The target is a DUF4326 domain-containing protein from Pseudomonadota: MRDHTPSSRVQLSRAKGSRLPANTVRCDRSTLFGNPWVPGEPSGLRIPNGSLQGKMDWYPPIPMSEILTPERVVSLHADWLRTGIPFLPAGLSGTDVTRCIDALEELRTAVLERLPALRGQSFACWCKPGSPCHAVTLMEIANG

The starting design is an 81-residue minibinder: MKIKKLILEFEKGEIIVDFEKAAEFAQVKLIYKKDGKDLPLSAIVEIDNGKVHVLVSLNGKRVEATAEDLGNGEFRVTIYE

Here is the predicted structure of the unmutated complex.
């Protein structure tokens, strides 16, 4: 087989016997590469709960002030990784804002530190093929 | 202490943002026009335990900024381009 394949976006499967392809990293919320912004109704923002090492745990979603489309959450994720400024739910107390900013900056730093080592890898998420997915942003940053 | 107005001060001017409801944090996304160019600006200003904190991105890059409480819910944010 001729190898003309750059890194690609892979859809995760729950089918019995399915396995993650070689040279593929999960970027759903089981890993730190998960998108903190959750689309839909209700939409939300998830903050890491505890260590960024190993399997990720996240607080329950904080409701956003608006319905977030799949396109919107991809845009919010990309803007945050690039600028360091997260889009936050309305109505948070100053203390809660500080905690969200600090936790998200720790996460952003960890993600950005790990991505160069994943150059050429594929990224797997639950998103349907052809639908907007934050995996595209992760691959762009990993491949420079 | 709550935020009702931000005065975003740049080298050559200012942008005033008024909020309908006062809150302990303000989140702004706008276009700063400089020398005929449109520069996206994003900012968060927040009050936590009586202290004000500010984060600013200009043209997709994190920039230094400071915030000063002017009283009556007004804050000046100096952005160092």
């Amino acid at each position: 087989m001729r190898d003309h394949t750059p890194s690609s976006r892979v859809q995760l499967s729950r089918a019995k016997g399915s396995r993650l392809p070689a040279n593929t990293v999960r970027c759903d919320r089981s890993t730190l590469f998960g998108n903190p912004w959750v689309p839909g109704e209700p939409s939300g923002l998830r903050i890491p709960n505890g260590s960024l090492q190993g399997k990720m745990d996240w607080y329950p979603p904080i409701p956003m002030s608006e319905i977030l489309t799949p396109e919107r959450v991809v845009s919010l994720h990309a803007d945050w990784l690039r600028t360091g400024i997260p889009f936050l739910p309305a109505g948070l107390s100053g203390t809660d804002v500080t905690r969200c900013i600090d936790a998200l900056e720790e996460l952003r730093t960890a993600v950005l530190e790990r991505l160069p080592a994943l150059r050429g890898q594929s990224f797997a998420c639950w998103c349907k093929p052809g639908s907007p997915c934050h995996a595209v942003t992760l691959m762009e940053i990993a491949n420079g | 202490m709550k935020i009702k107005k931000l005065i975003l001060e740049f080298e050559k001017g200012e942008i005033i943002v008024d909020f309908e409801k006062a809150a302990e944090f303000a989140q702004v996304k706008l276009i700063y026009k400089k020398d005929g160019k449109d520069l996206p600006l994003s900012a968060i200003v927040e009050i936590d335990n009586g202290k004000v904190h500010v984060l600013v991105s200009l043209n997709g890059k994190r920039v230094e900024a400071t915030a000063e409480d002017l009283g009556n819910g007004e804050f000046r944010v100096t952005i160092y381009e």

The site is a largely hydrophobic target loop, Gly84 to Ser93, and its flanking helices. Binder residues Phe25 and Ile44 cover nonpolar side chains there, while Glu24, Gln27, Glu46 and Asp48 supply hydrogen bonds and Lys29 a salt bridge. All structures and binding effects here are computed, and confirming them would take experiments. Each design modifies the best so far, called the reference, and substitutions always belong to the binder.

What happens on changing glutamate 46 to leucine, valine 56 to glycine and serine 57 to glutamate?

Prediction: Computed binding goes down sharply. Glu46 had hydrogen-bonded to target Thr98 and Ser57 had rested against target Thr83; now the binder cannot be placed reliably. Lost contacts or a strand loosened by glycine could be responsible.

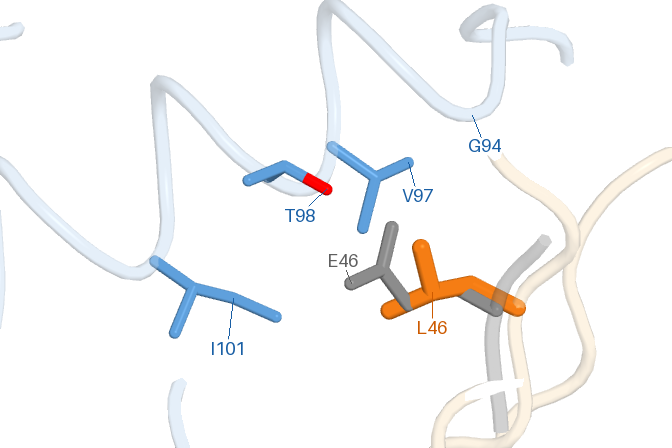
Glutamate 46 to leucine near target Val97 and Thr98, with the old side chain gray, the new orange and the target blue. The close-ups each come from a single predicted structure, whose polar contacts are dashed; the discussion ignores those that don't recur across predictions.

What about glutamine 27 to tyrosine with asparagine 49 to lysine?

Prediction: The calculation strongly disfavors the pair and finds no dependable complex. Gln27 had lain against target Phe87 and Leu88, hydrogen-bonding to the latter's backbone. Asn49 had no stable contact, so the bulky tyrosine is the likelier cause.

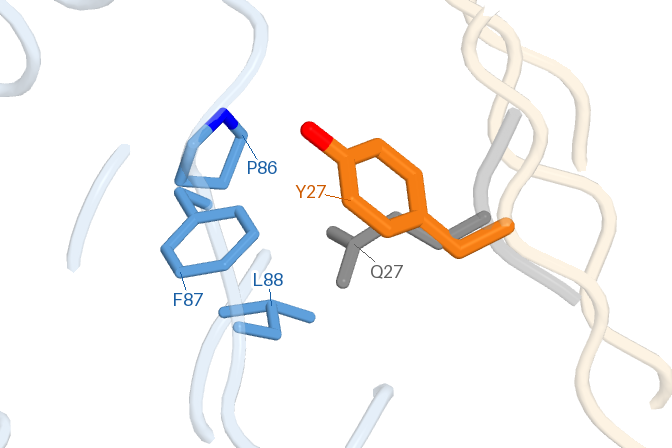
Glutamine 27 to tyrosine beside target Phe87 and Leu88.

How do aspartate 48 to threonine, leucine 55 to valine and glycine 60 to histidine fare?

Prediction: They come out far behind, with the binding geometry uncertain. Asp48 had hydrogen-bonded to target Thr95 and Thr98, and Leu55 had touched target Ile101. Their shorter replacements may not reach.

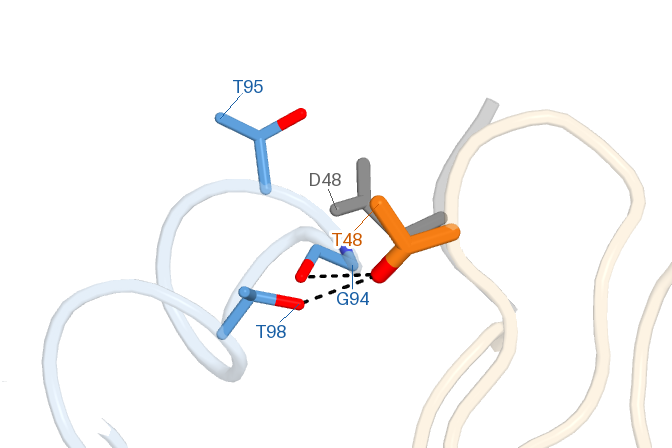
Aspartate 48 to threonine near target Thr95 and Thr98.

What follows from lysine 12 to glutamate and glycine 60 to glutamate?

Prediction: Predicted affinity increases greatly, making this the reference. Position 12 has no lasting contact, and position 60 still only grazes target Arg82 and Thr83. Binder Ser42 gains target Ile85, while Leu55 loses target Ile101. Negative charge near Arg82 may help, but the contacts do not explain so large a gain.

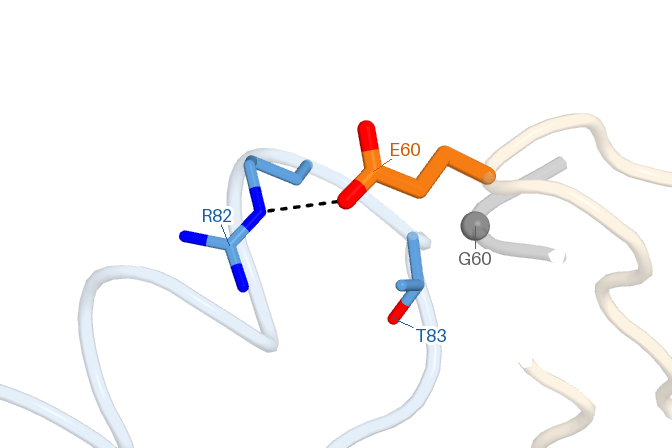
Glycine 60 to glutamate near target Arg82 and Thr83.

What of glutamine 27 to arginine, glutamate 46 to isoleucine and leucine 55 to phenylalanine?

Prediction: The modelled interface deteriorates badly, leaving no trustworthy arrangement. Two hydrogen-bonding residues are replaced and a larger ring is introduced where Leu55 met target Ile85, so the blame cannot be assigned.

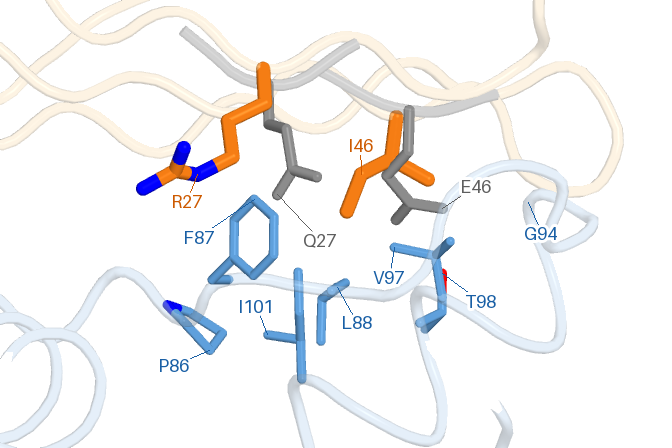
Glutamate 46 to isoleucine and glutamine 27 to arginine, with target Phe87, Leu88 and Thr98.

And glutamate 24 to threonine, lysine 29 to asparagine and isoleucine 44 to tryptophan?

Prediction: This design falls far behind in the calculation and has no clear placement. Glu24 had bonded to the backbone of target Gly94, Lys29 had paired with target Asp79, and Ile44 had nestled among target Ile85, Pro86, Leu88 and Ile101. Tryptophan may overfill that patch.

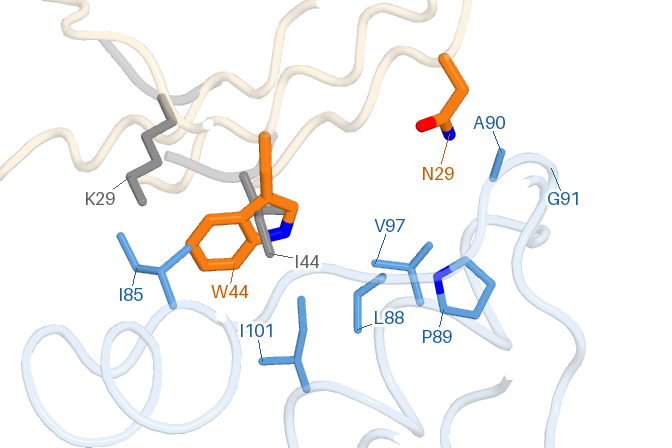
Isoleucine 44 to tryptophan and lysine 29 to asparagine, with target Ile85, Leu88 and Ile101.

Where do lysine 21 to glutamate, glutamate 46 to serine and glutamate 64 to lysine lead?

Prediction: Computed binding goes up, and all three enter the reference. Only position 46 contacts the target, where serine keeps Val97 but gives up Thr98, so that hydrogen bond appears dispensable. A small, uncharged residue may suit the nonpolar neighbor, though the two charge reversals could also contribute.

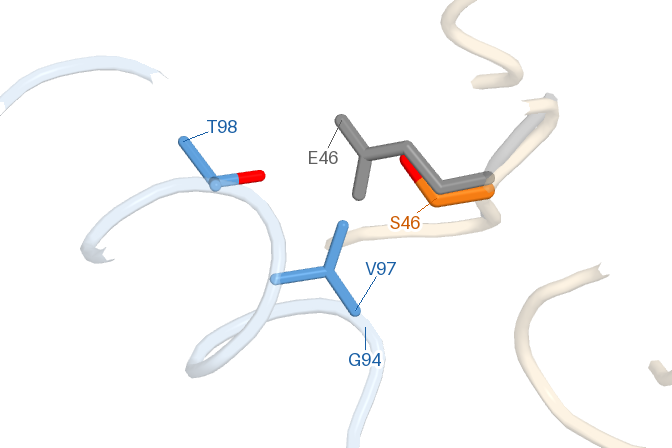
Glutamate 46 to serine near target Val97 and Thr98.

What do glutamate 20 to aspartate and glycine 50 to asparagine do?

Prediction: Predicted affinity holds about level, and the reference stays. Neither loop position engages the target before or after.

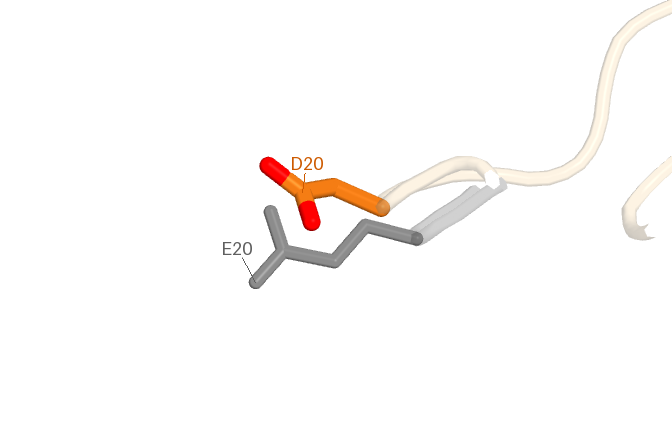
Glutamate 20 to aspartate, with no target residue close enough to draw.

How about lysine 29 to arginine with serine 57 to valine?

Prediction: Computed binding is essentially unchanged, so neither is kept. Arg29 retains the salt bridge to target Asp79 and adds contacts with Phe87 and the backbone of Pro86. Val57, like serine, touches target Thr83 and Ile85. Binder Arg62 loses its salt bridge to target Glu105, but also a possible repulsion from target Arg108. Gains and losses may cancel.

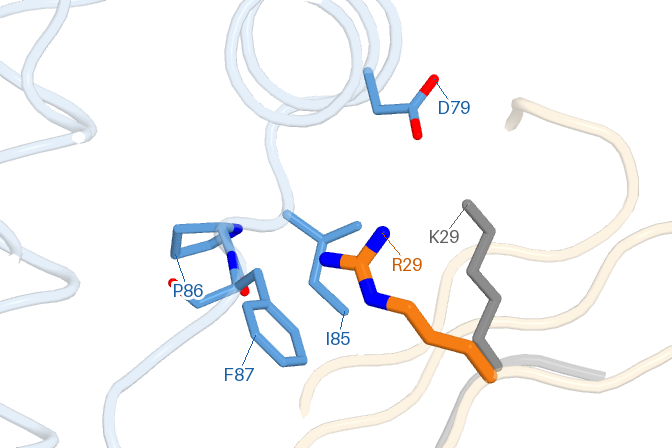
Lysine 29 to arginine near target Asp79, Pro86 and Phe87.

What comes of aspartate 18 to glutamate, leucine 30 to alanine and glycine 50 to asparagine?

Prediction: The calculation gives a near tie, and the reference stands. Old and new side chains alike lack a stable target contact.

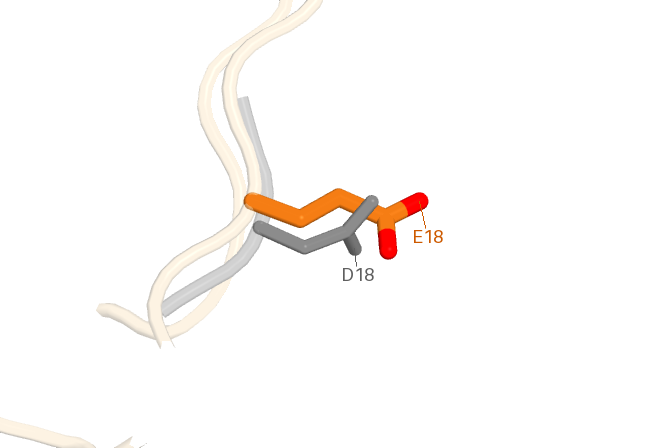
Aspartate 18 to glutamate, with no target residue nearby.

What if the substitutions are glutamate 20 to aspartate, leucine 30 to alanine, asparagine 49 to lysine and valine 54 to proline?

Prediction: The design comes out ahead in the prediction and becomes the reference. None of the four holds a target contact, but Leu55 regains target Ile101 and Glu60 shifts from target Thr83 to Arg82. The effect is presumably indirect, and no substitution can be singled out.

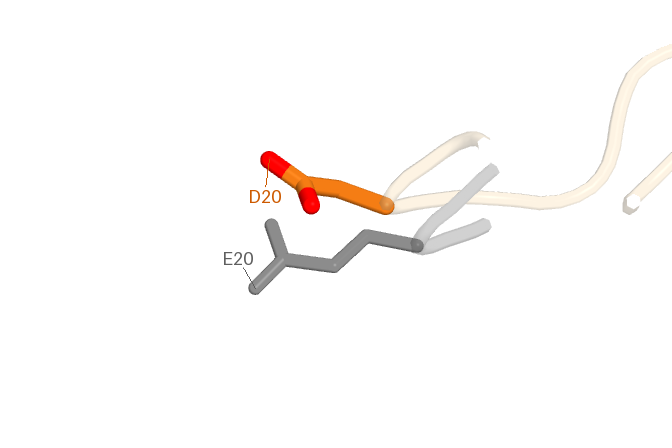
Glutamate 20 to aspartate, with no target residue in range.

How do phenylalanine 25 to alanine, glutamine 27 to histidine and arginine 62 to threonine compare?

Prediction: Predicted affinity decreases steeply, and the binder shifts position. Phe25 had covered target Leu88, Ala90, Leu92 and Val97, whereas alanine reaches only Val97. His27 lacks the backbone bond to target Leu88. These losses probably matter more than the change at peripheral position 62.

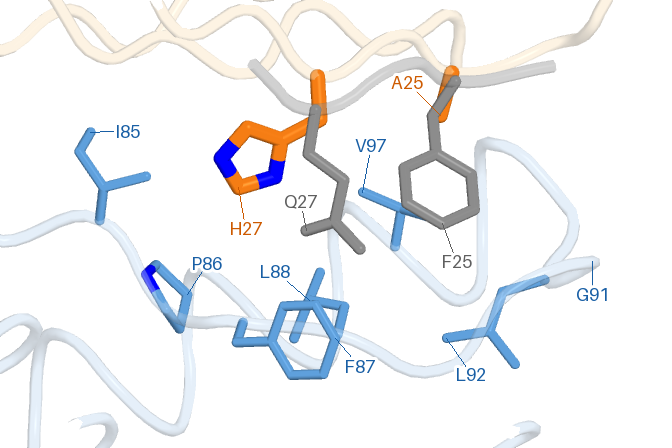
Phenylalanine 25 to alanine and glutamine 27 to histidine, with target Leu88, Leu92 and Val97.

What about glutamate 12 to lysine, phenylalanine 25 to methionine and lysine 64 to proline?

Prediction: Computed binding hardly moves, and the reference is retained. Met25 keeps target Leu88 and Val97 while losing Ala90 and Leu92, suggesting that a flexible hydrophobic chain can cover the essential part of this patch. Positions 12 and 64 remain outside the interface.

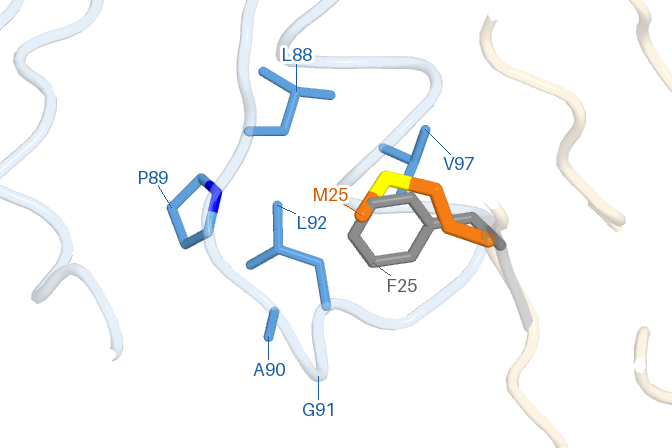
Phenylalanine 25 to methionine near target Leu88, Leu92 and Val97.

What results from phenylalanine 25 to arginine, isoleucine 47 to tyrosine, serine 57 to glutamate and arginine 62 to lysine?

Prediction: The set is heavily disfavored by the calculation, which yields no convincing complex. Charges replace Phe25 and Ser57, both of which faced hydrophobic target residues, and burying them could be costly.

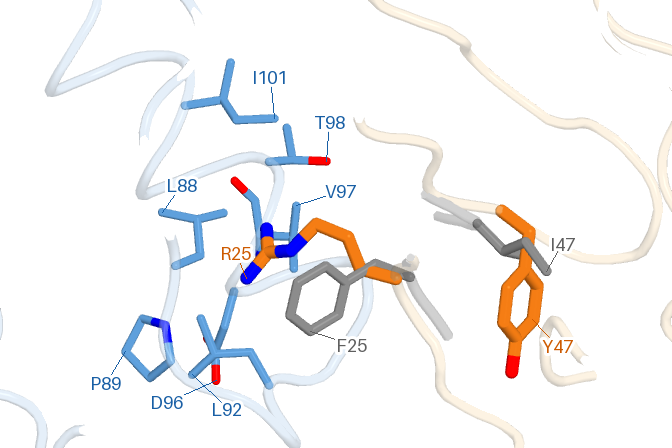
Phenylalanine 25 to arginine and isoleucine 47 to tyrosine, overlaid on the reference pose near target Leu88, Val97 and Thr98.

How does phenylalanine 25 to tryptophan fare alongside lysine 29 to methionine?

Prediction: The modelled interface deteriorates markedly. Trp25 keeps target Leu88 and Val97 and bonds to the backbone of Leu92, but Met29 cannot form the salt bridge to target Asp79. Binder Gln27 also loses its packing against target Leu88. The missing charge, the larger ring or both may be responsible.

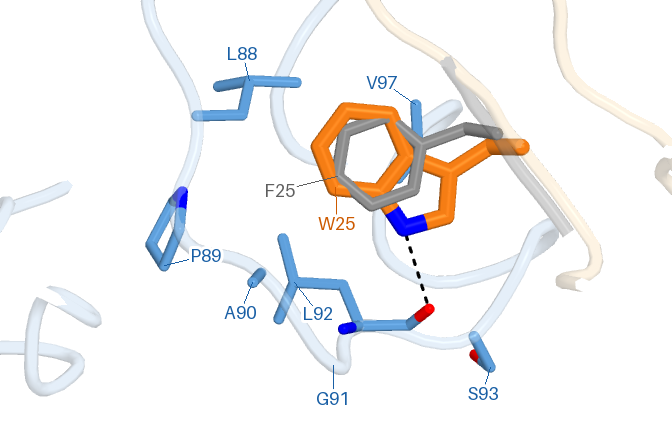
Phenylalanine 25 to tryptophan near target Leu88, Leu92 and Val97.

And aspartate 48 to methionine with arginine 62 to glutamate?

Prediction: Computed binding drops a long way, with no reliable docking. Methionine cannot reproduce the hydrogen bonds from Asp48 to target Thr95 and Thr98, and Glu62 may repel target Glu105.

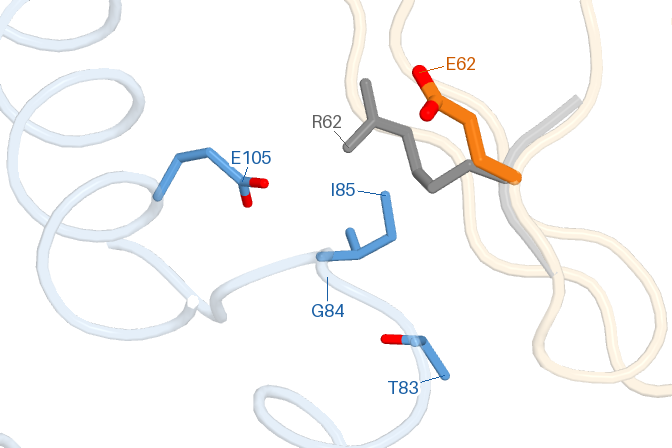
Arginine 62 to glutamate, overlaid on the reference pose near target Thr83 and Glu105.

What happens with glutamine 27 to tryptophan, leucine 55 to isoleucine and valine 56 to isoleucine?

Prediction: The design comes out far behind in the prediction, its position unresolved. Tryptophan may fit poorly where Gln27 bonded to the target backbone, although reshaping Leu55 against target Ile85 and Ile101 could also hurt.

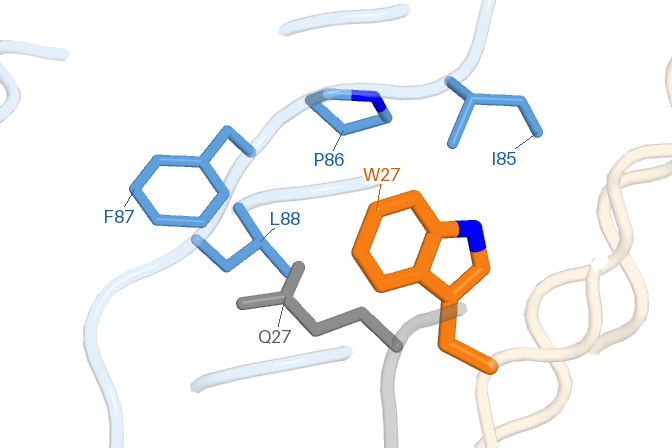
Glutamine 27 to tryptophan beside target Phe87 and Leu88.

The best design overall, far ahead of the start in predicted affinity, carries Glu12, Asp20, Glu21, Ala30, Ser46, Lys49, Pro54, Glu60 and Lys64: MKIKKLILEFEEGEIIVDFDEAAEFAQVKAIYKKDGKDLPLSAIVSIDKGKVHPLVSLNEKRVKATAEDLGNGEFRVTIYE

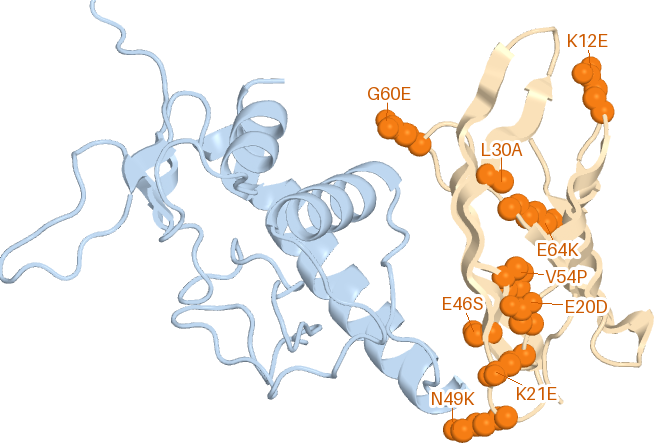
The final complex, with the target pale blue, the binder pale orange and side chains that differ from the start as orange spheres.

For this target, the predictions favor a hydrophobic center ringed by polar anchors. Binder position 25 suits phenylalanine, or apparently methionine, over target Leu88 and Val97, while binder Ile44 and Leu55 cover target Ile85 and Ile101. The favored anchors are Gln27 for the backbone of target Leu88, lysine or arginine at 29 for target Asp79, and Asp48 for target Thr95 and Thr98. Small residues fit at binder positions 46 (serine) and 57 (serine or valine), and glutamate at 60, near target Arg82, accompanies the largest gain.

The predictions disfavor designs that strip those anchors, put alanine or arginine at 25, crowd 44 with tryptophan or place glutamate at 57. Because the substitutions come in groups, each of these preferences is an inference.